Biochemist: The target is a bacterial protein containing a glycosyl transferase family 28 C-terminal domain.

The target sequence is MKILVTVGTTRFDSLIKYIDETFADSAIEFTFQIADGKYEPINFPFFTFNSEIDTYYNESDIVVCHAGAGTIYKLLGINKKTIIVPNTERTDNHQLDIADYMGTRGYAITVKDFSLLAEAIRKVTETELISFEKHDFDKTREIMLFSLGELDN

The starting minibinder, 64 residues long, is HLTLMELARRIIREIRRRLDGENPIVSPIEIEEVDGDVEFTVMILRRLGPGEHQLYLPTFRLVR

Folding the sequences together gives this model.
Amino acid sequence: MKILVTVGTTRFDSLIKYIDETFADSAIEFTFQIADGKYEPINFPFFTFNSEIDTYYNESDIVVCHAGAGTIYKLLGINKKTIIVPNTERTDNHQLDIADYMGTRGYAITVKDFSLLAEAIRKVTETELISFEKHDFDKTREIMLFSLGELDN
Amino acid sequence: HLTLMELARRIIREIRRRLDGENPIVSPIEIEEVDGDVEFTVMILRRLGPGEHQLYLPTFRLVR
């Protein structure tokens, strides 16, 4: 079983270290994308950034990711089995809101406590996640015209 | 003369103004040139009520 762990553009050393150490003896084939992380995995391969990361998305059975909007959009757009671990080491709570929404709706499994990752990995292979549905956003043309200064209120 | 970055800022401001009172989550905007036009793409998580949200990925086009 192949699992990609991806953290986007901002390091998440605590997650990377936890998985590297906790699953060292497992049969799982982890690969880590660590951004500018200071912790370098010793038990599994890793890379910092890769412009062809979509290849890793497609080749992995499961993706464990931070709650980044762009990452989630890509993964759910291809119906990837996804575990979201919000990065709470920042002062910004937006990752928590996104993660909670996706988990509550059944689009992904959200994990806030690393000790629950082993169970989440097992559960995501046994659970039929709900397919992601994009909603149309009304008035994109009007917003553009207001932003250009071409509409008066 | 309006720069692309300033236009992107105005698009985000208009989105937030129209969704005022909902405290939406708005991603960083992505800017791409397509055949001489410019596309701005943003992810919006809109809060419709307790425990109810909707997710949007609008594209805004500047025709040049």

Where is the site?

Structural biologist: It spans the target's helical stretches around Tyr73, Tyr101 and Met144, plus the loop from Phe132 to Lys139. The binder faces it with a helix, several strands and their loops. Every structure and outcome here is a model's prediction, and none is an experimental measurement.

Biochemist: What does H53F do, in the binder's third strand?

Structural biologist: It is predicted to be tolerated, with no real gain, so the starting design remains the baseline. Either ring rests against the target's Tyr101, and the mutant adds a backbone hydrogen bond to target Arg105. Histidine's polar nitrogens seem dispensable here.

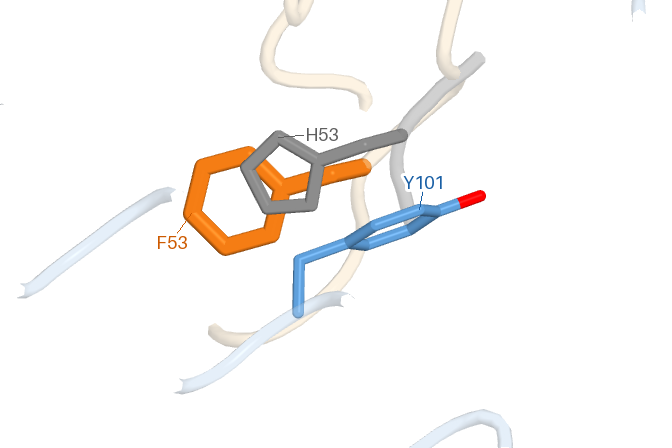
H53F beside Tyr101, with the old side chain in gray, the new one in orange and target residues in blue. Dashes in these pictures mark polar contacts in a single prediction; only those that persist from model to model count as bonds in the text.

Biochemist: And L55E, on the same strand?

Structural biologist: The predicted effect is negative. Leucine lies against the target's Met102 and Phe132, whereas the glutamate mutant cannot be placed reliably. A charge probably suits those greasy neighbours poorly.

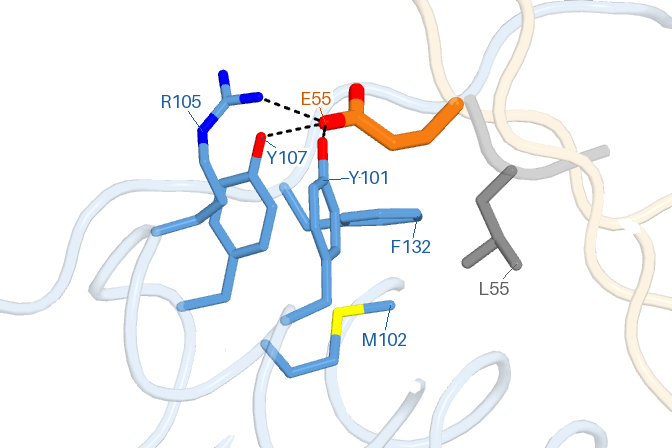
L55E with target residues Tyr101, Met102, Arg105, Tyr107 and Phe132.

Biochemist: What about Q54K, between those positions?

Structural biologist: It is expected to leave affinity about the same, and the baseline stands. Lysine leans on the target's His135 as glutamine does, suggesting that either long, polar side chain will serve.

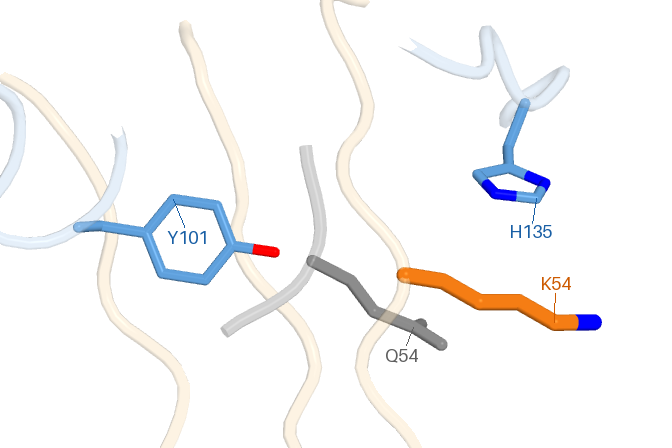
Q54K with the target's Tyr101 and His135.

Biochemist: How does I29A fare, in the first strand?

Structural biologist: It is expected to enhance affinity, and this mutant becomes the baseline. Isoleucine has no consistent contact, but alanine settles against the target's Tyr73. Binder Thr41 also reaches Tyr73, while binder Leu45 meets target Asp97 and binder His53 gains a backbone hydrogen bond to target Arg105. Binder Phe40 leaves target Met144. The smaller side chain may let the strands sit closer.

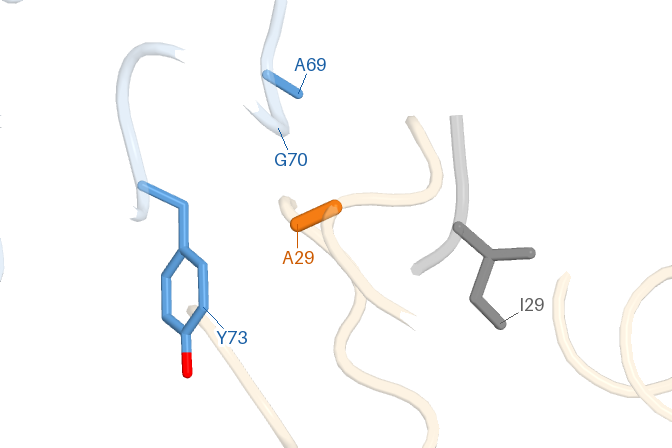
I29A near target Ala69, Gly70 and Tyr73, with the old binder laid onto the new pose.

Biochemist: What happens with M43L, in the second strand?

Structural biologist: It is predicted to be severely damaging, so we keep methionine, which touches the target's Ala69 and Met102. Leucine leaves the binder without a dependable pose. Both are hydrophobic, so I suspect shape: leucine branches where methionine is slender and flexible.

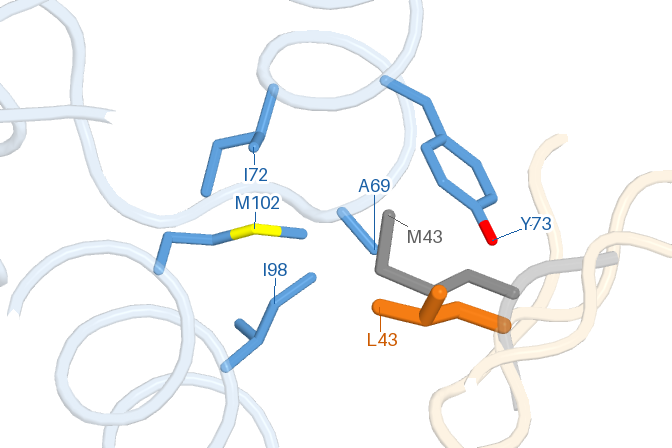
M43L among the target's Ala69, Ile72, Tyr73, Ile98 and Met102.

Biochemist: And Y56D, back in the third strand?

Structural biologist: The predicted effect is neutral, and the baseline is unchanged. Tyrosine spreads over the target's His135, Asp136 and Phe137, while aspartate keeps only Phe137. Binder Leu45 replaces binder Ile25 against target Ile98, and binder Gln54 loses target His135. Despite its broad contact, the ring appears unnecessary.

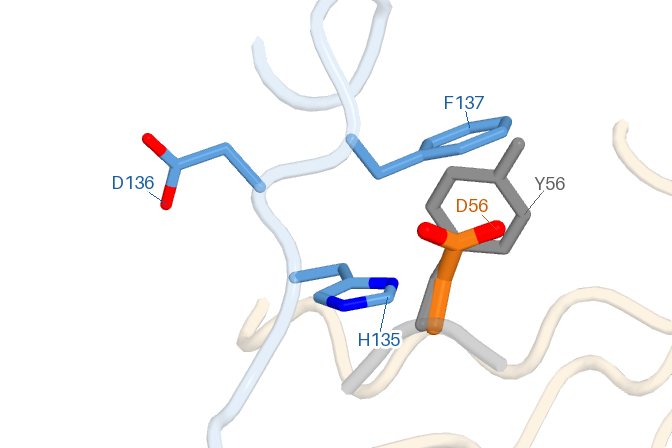
Y56D alongside target residues His135, Asp136 and Phe137.

Biochemist: In the binder's helix, what does R18Q do?

Structural biologist: It is predicted to be tolerated, though it does not displace the baseline. Arginine lies along the target's Glu142 and Ile143, forming a salt bridge with Glu142. Glutamine instead hydrogen-bonds to target Lys139, which may compensate.

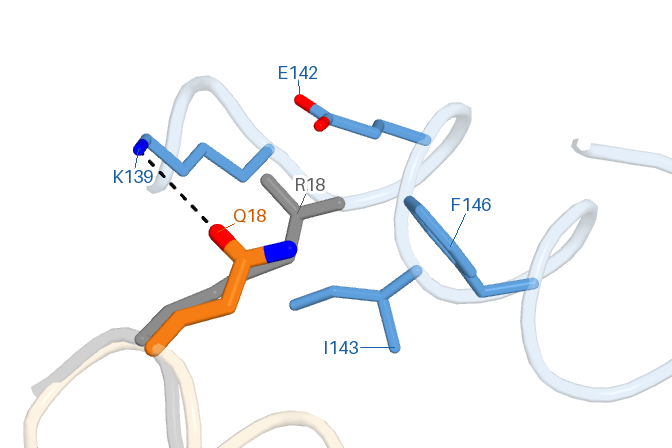
R18Q with the target's Lys139, Glu142, Ile143 and Phe146.

Biochemist: How about P58E, in the loop after the third strand?

Structural biologist: That is expected to reduce affinity sharply. Proline sits against the target's Phe137, and with glutamate no convincing complex emerges. Proline probably both stiffens the loop and offers a nonpolar face to the aromatic ring, and glutamate does neither well.

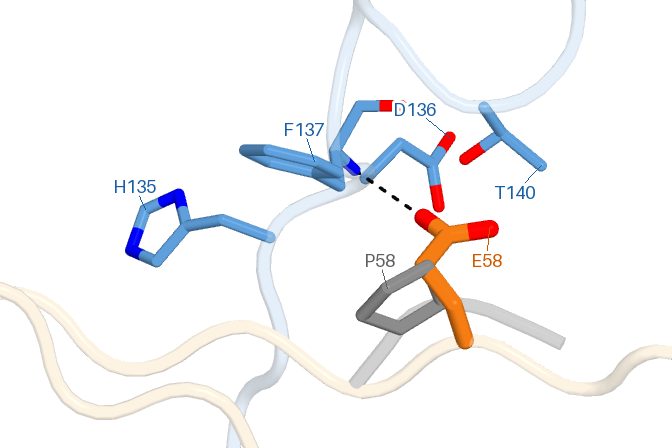
P58E near target residues His135, Asp136, Phe137 and Thr140.

Biochemist: What if the helix carries R18V?

Structural biologist: The predicted effect is strongly negative. In place of arginine's contacts with target Glu142 and Ile143, there is no trustworthy pose. Since glutamine is tolerated, losing the charge is unlikely to be the whole explanation. Valine is short, lacks a polar tip and favors helices less, any of which could matter.

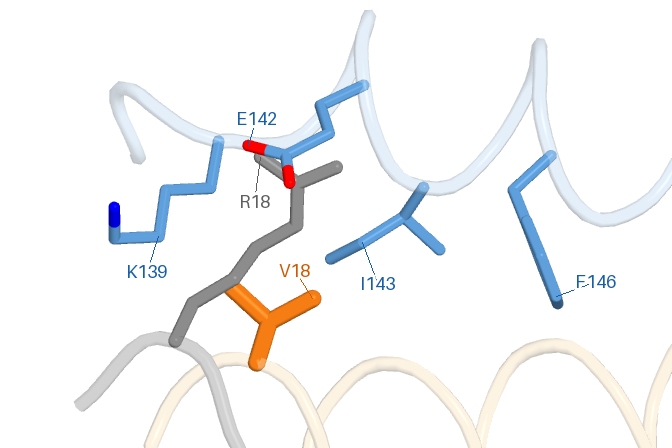
R18V with the target's Lys139, Glu142, Ile143 and Phe146.

Biochemist: And L57A, in the binder's loop?

Structural biologist: It is predicted to be damaging. Leucine touches the target's Tyr73, Phe132 and Lys134, and alanine no longer reaches Phe132. Binder Leu45 also loses target Asp97, and binder His53 its backbone bond to target Arg105. Leucine's bulk seems to help seat this region.

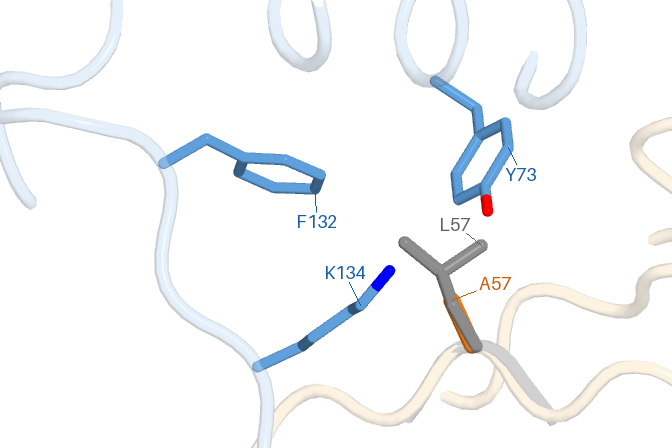
L57A with target residues Tyr73, Phe132 and Lys134.

Biochemist: What does F60S do, in the fourth strand?

Structural biologist: This mutation is expected to reduce affinity. Phenylalanine covers the target's Thr140, Ile143 and Met144, and serine retains just Met144. Binder Arg46, Leu57 and Pro58 gain contacts, but binder Leu2, Ile11 and Arg18 lose some along that target helix. A small polar group probably leaves this largely hydrophobic patch underfilled.

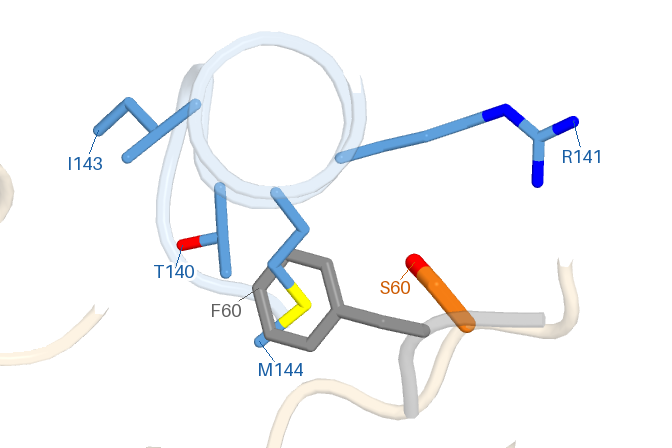
F60S against the target's Thr140, Arg141, Ile143 and Met144.

Biochemist: And E30W, in the first strand?

Structural biologist: Little change in affinity is expected, so the I29A mutant is still the baseline. Glutamate already touches the target's Tyr73. Tryptophan extends to target Lys74 as well, while binder Ile11 loses its backbone hydrogen bond to target Ser147. The added bulk brings no evident benefit.

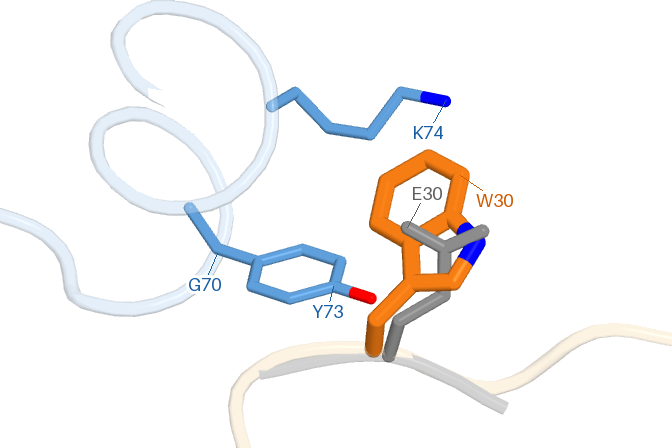
E30W beside target residues Gly70, Tyr73 and Lys74.

Biochemist: What about I44A, in the second strand?

Structural biologist: It is predicted to be highly damaging. Isoleucine presses on the target's Phe137, and the alanine mutant has no credible placement. A methyl group is probably too small to cover that ring, and may also support the strand less well.

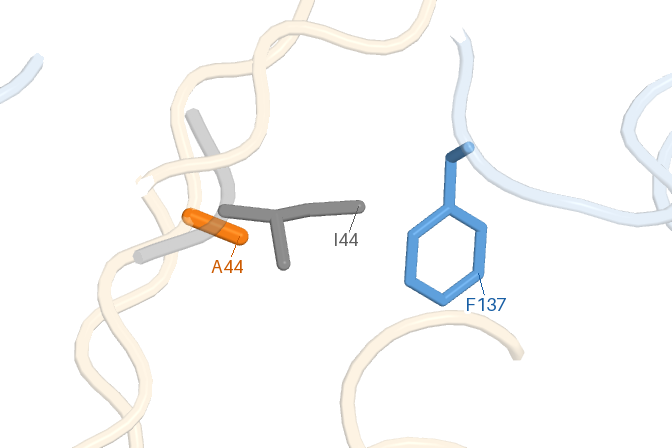
I44A next to the target's Phe137.

Biochemist: How does L55A fare, in the third strand?

Structural biologist: A large reduction in affinity is expected. In this baseline, leucine nestles among the target's Tyr101, Met102 and Phe132, with backbone hydrogen bonds to target His135. Alanine leaves the pose uncertain. Taken with the glutamate result, this suggests the position needs hydrophobic bulk, and being uncharged is not enough.

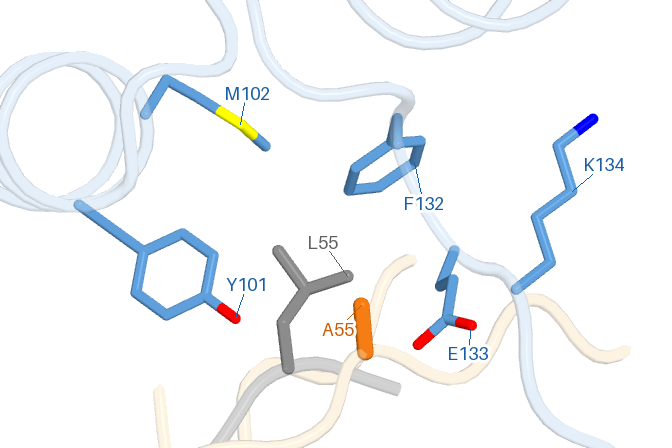
L55A with target residues Tyr101, Met102, Phe132, Glu133 and Lys134.

Biochemist: And P28E, in the first strand?

Structural biologist: It is predicted to be highly advantageous, and joins I29A in the baseline. Proline and glutamate alike only graze the target's Ala69 and Gly70. Binder Leu45 gains target Ile98, while binder Leu2, Met43 and His53 lose contacts with target Leu148, Met102 and Arg105, respectively. These changes don't explain the gain. Replacing proline may help the strand form, but that is conjecture.

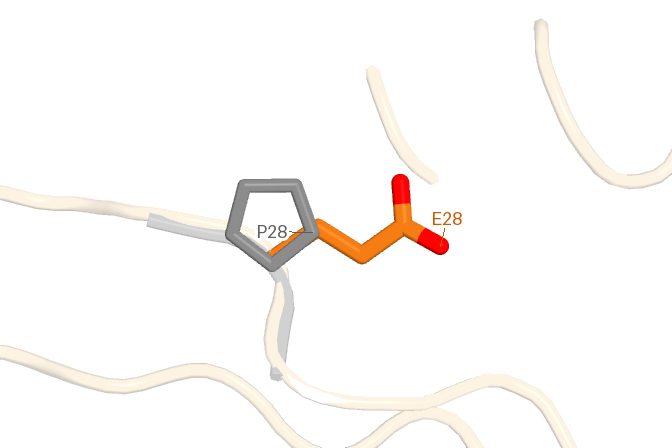
P28E, with no target residue close enough to be drawn.

Biochemist: What does M43L do on this baseline?

Structural biologist: Again the predicted effect is strongly negative. Methionine now spans the target's Ala69 and Ile98, whereas leucine touches only Ala69. Seeing this in both backgrounds supports the inference that methionine's reach and flexibility matter.

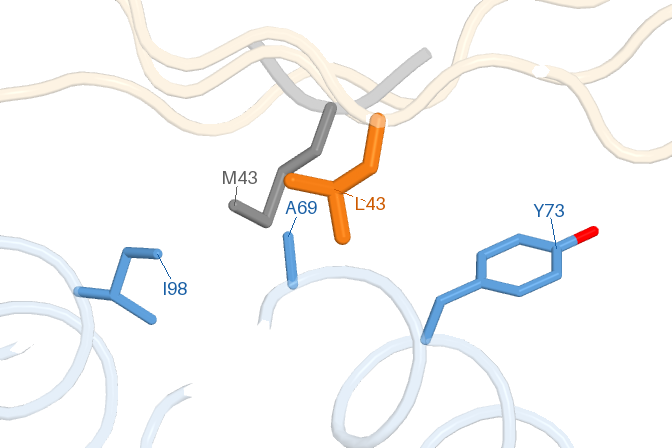
M43L with the target's Ala69, Tyr73 and Ile98.

Biochemist: And L2M, near the binder's N-terminus?

Structural biologist: It is expected to reduce affinity greatly, so leucine stays. Leucine only brushes the target's Ser147 and Leu148, yet the methionine mutant cannot be positioned with confidence. Such slight contact doesn't account for the result.

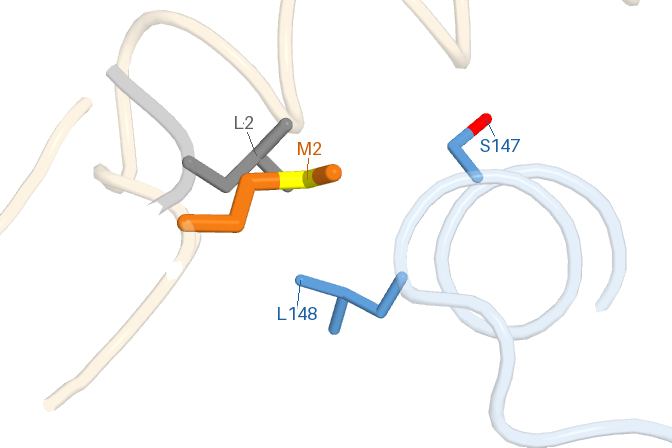
L2M near target Ser147 and Leu148, with the mutant laid onto the earlier design's pose.

Biochemist: Which design comes out best overall?

Structural biologist: The one carrying I29A and P28E. It has a confidently modelled interface and is expected to enhance affinity greatly over the start.

Its sequence is HLTLMELARRIIREIRRRLDGENPIVSEAEIEEVDGDVEFTVMILRRLGPGEHQLYLPTFRLVR

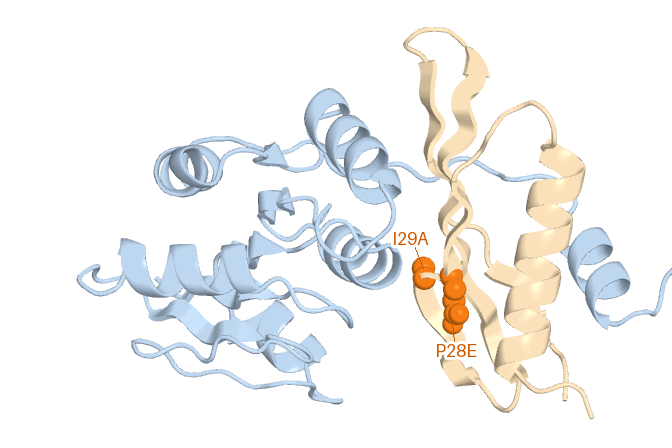
The final complex, with the target in pale blue, the binder in pale orange and side chains that differ from the start as orange spheres.

Biochemist: So what does this target want from a binder?

Structural biologist: The predictions favor well-fitted hydrophobic side chains at the centre. Binder Met43 supplies a flexible chain to target Ala69 and Ile98. Binder Leu55 and Leu57 bring bulk to target Phe132, binder Ile44 and Pro58 cover target Phe137, and binder Phe60 lays a ring on target Thr140 and Ile143. Binder Leu7 and Ile11 also meet target Met144, though no mutant tests them.

They also favor a small residue at binder position 29, facing target Tyr73, glutamate over proline at 28, and a long side chain with a polar tip at 18. Binder positions 30, 53, 54 and 56 each accept the alternative tried.

The changes they disfavor in the binder are shrinking 44, 55, 57 or 60, putting glutamate at 55 or 58, and using valine at 18. Even the conservative-looking M43L and L2M are predicted to be very damaging, so matching hydrophobicity alone seems insufficient.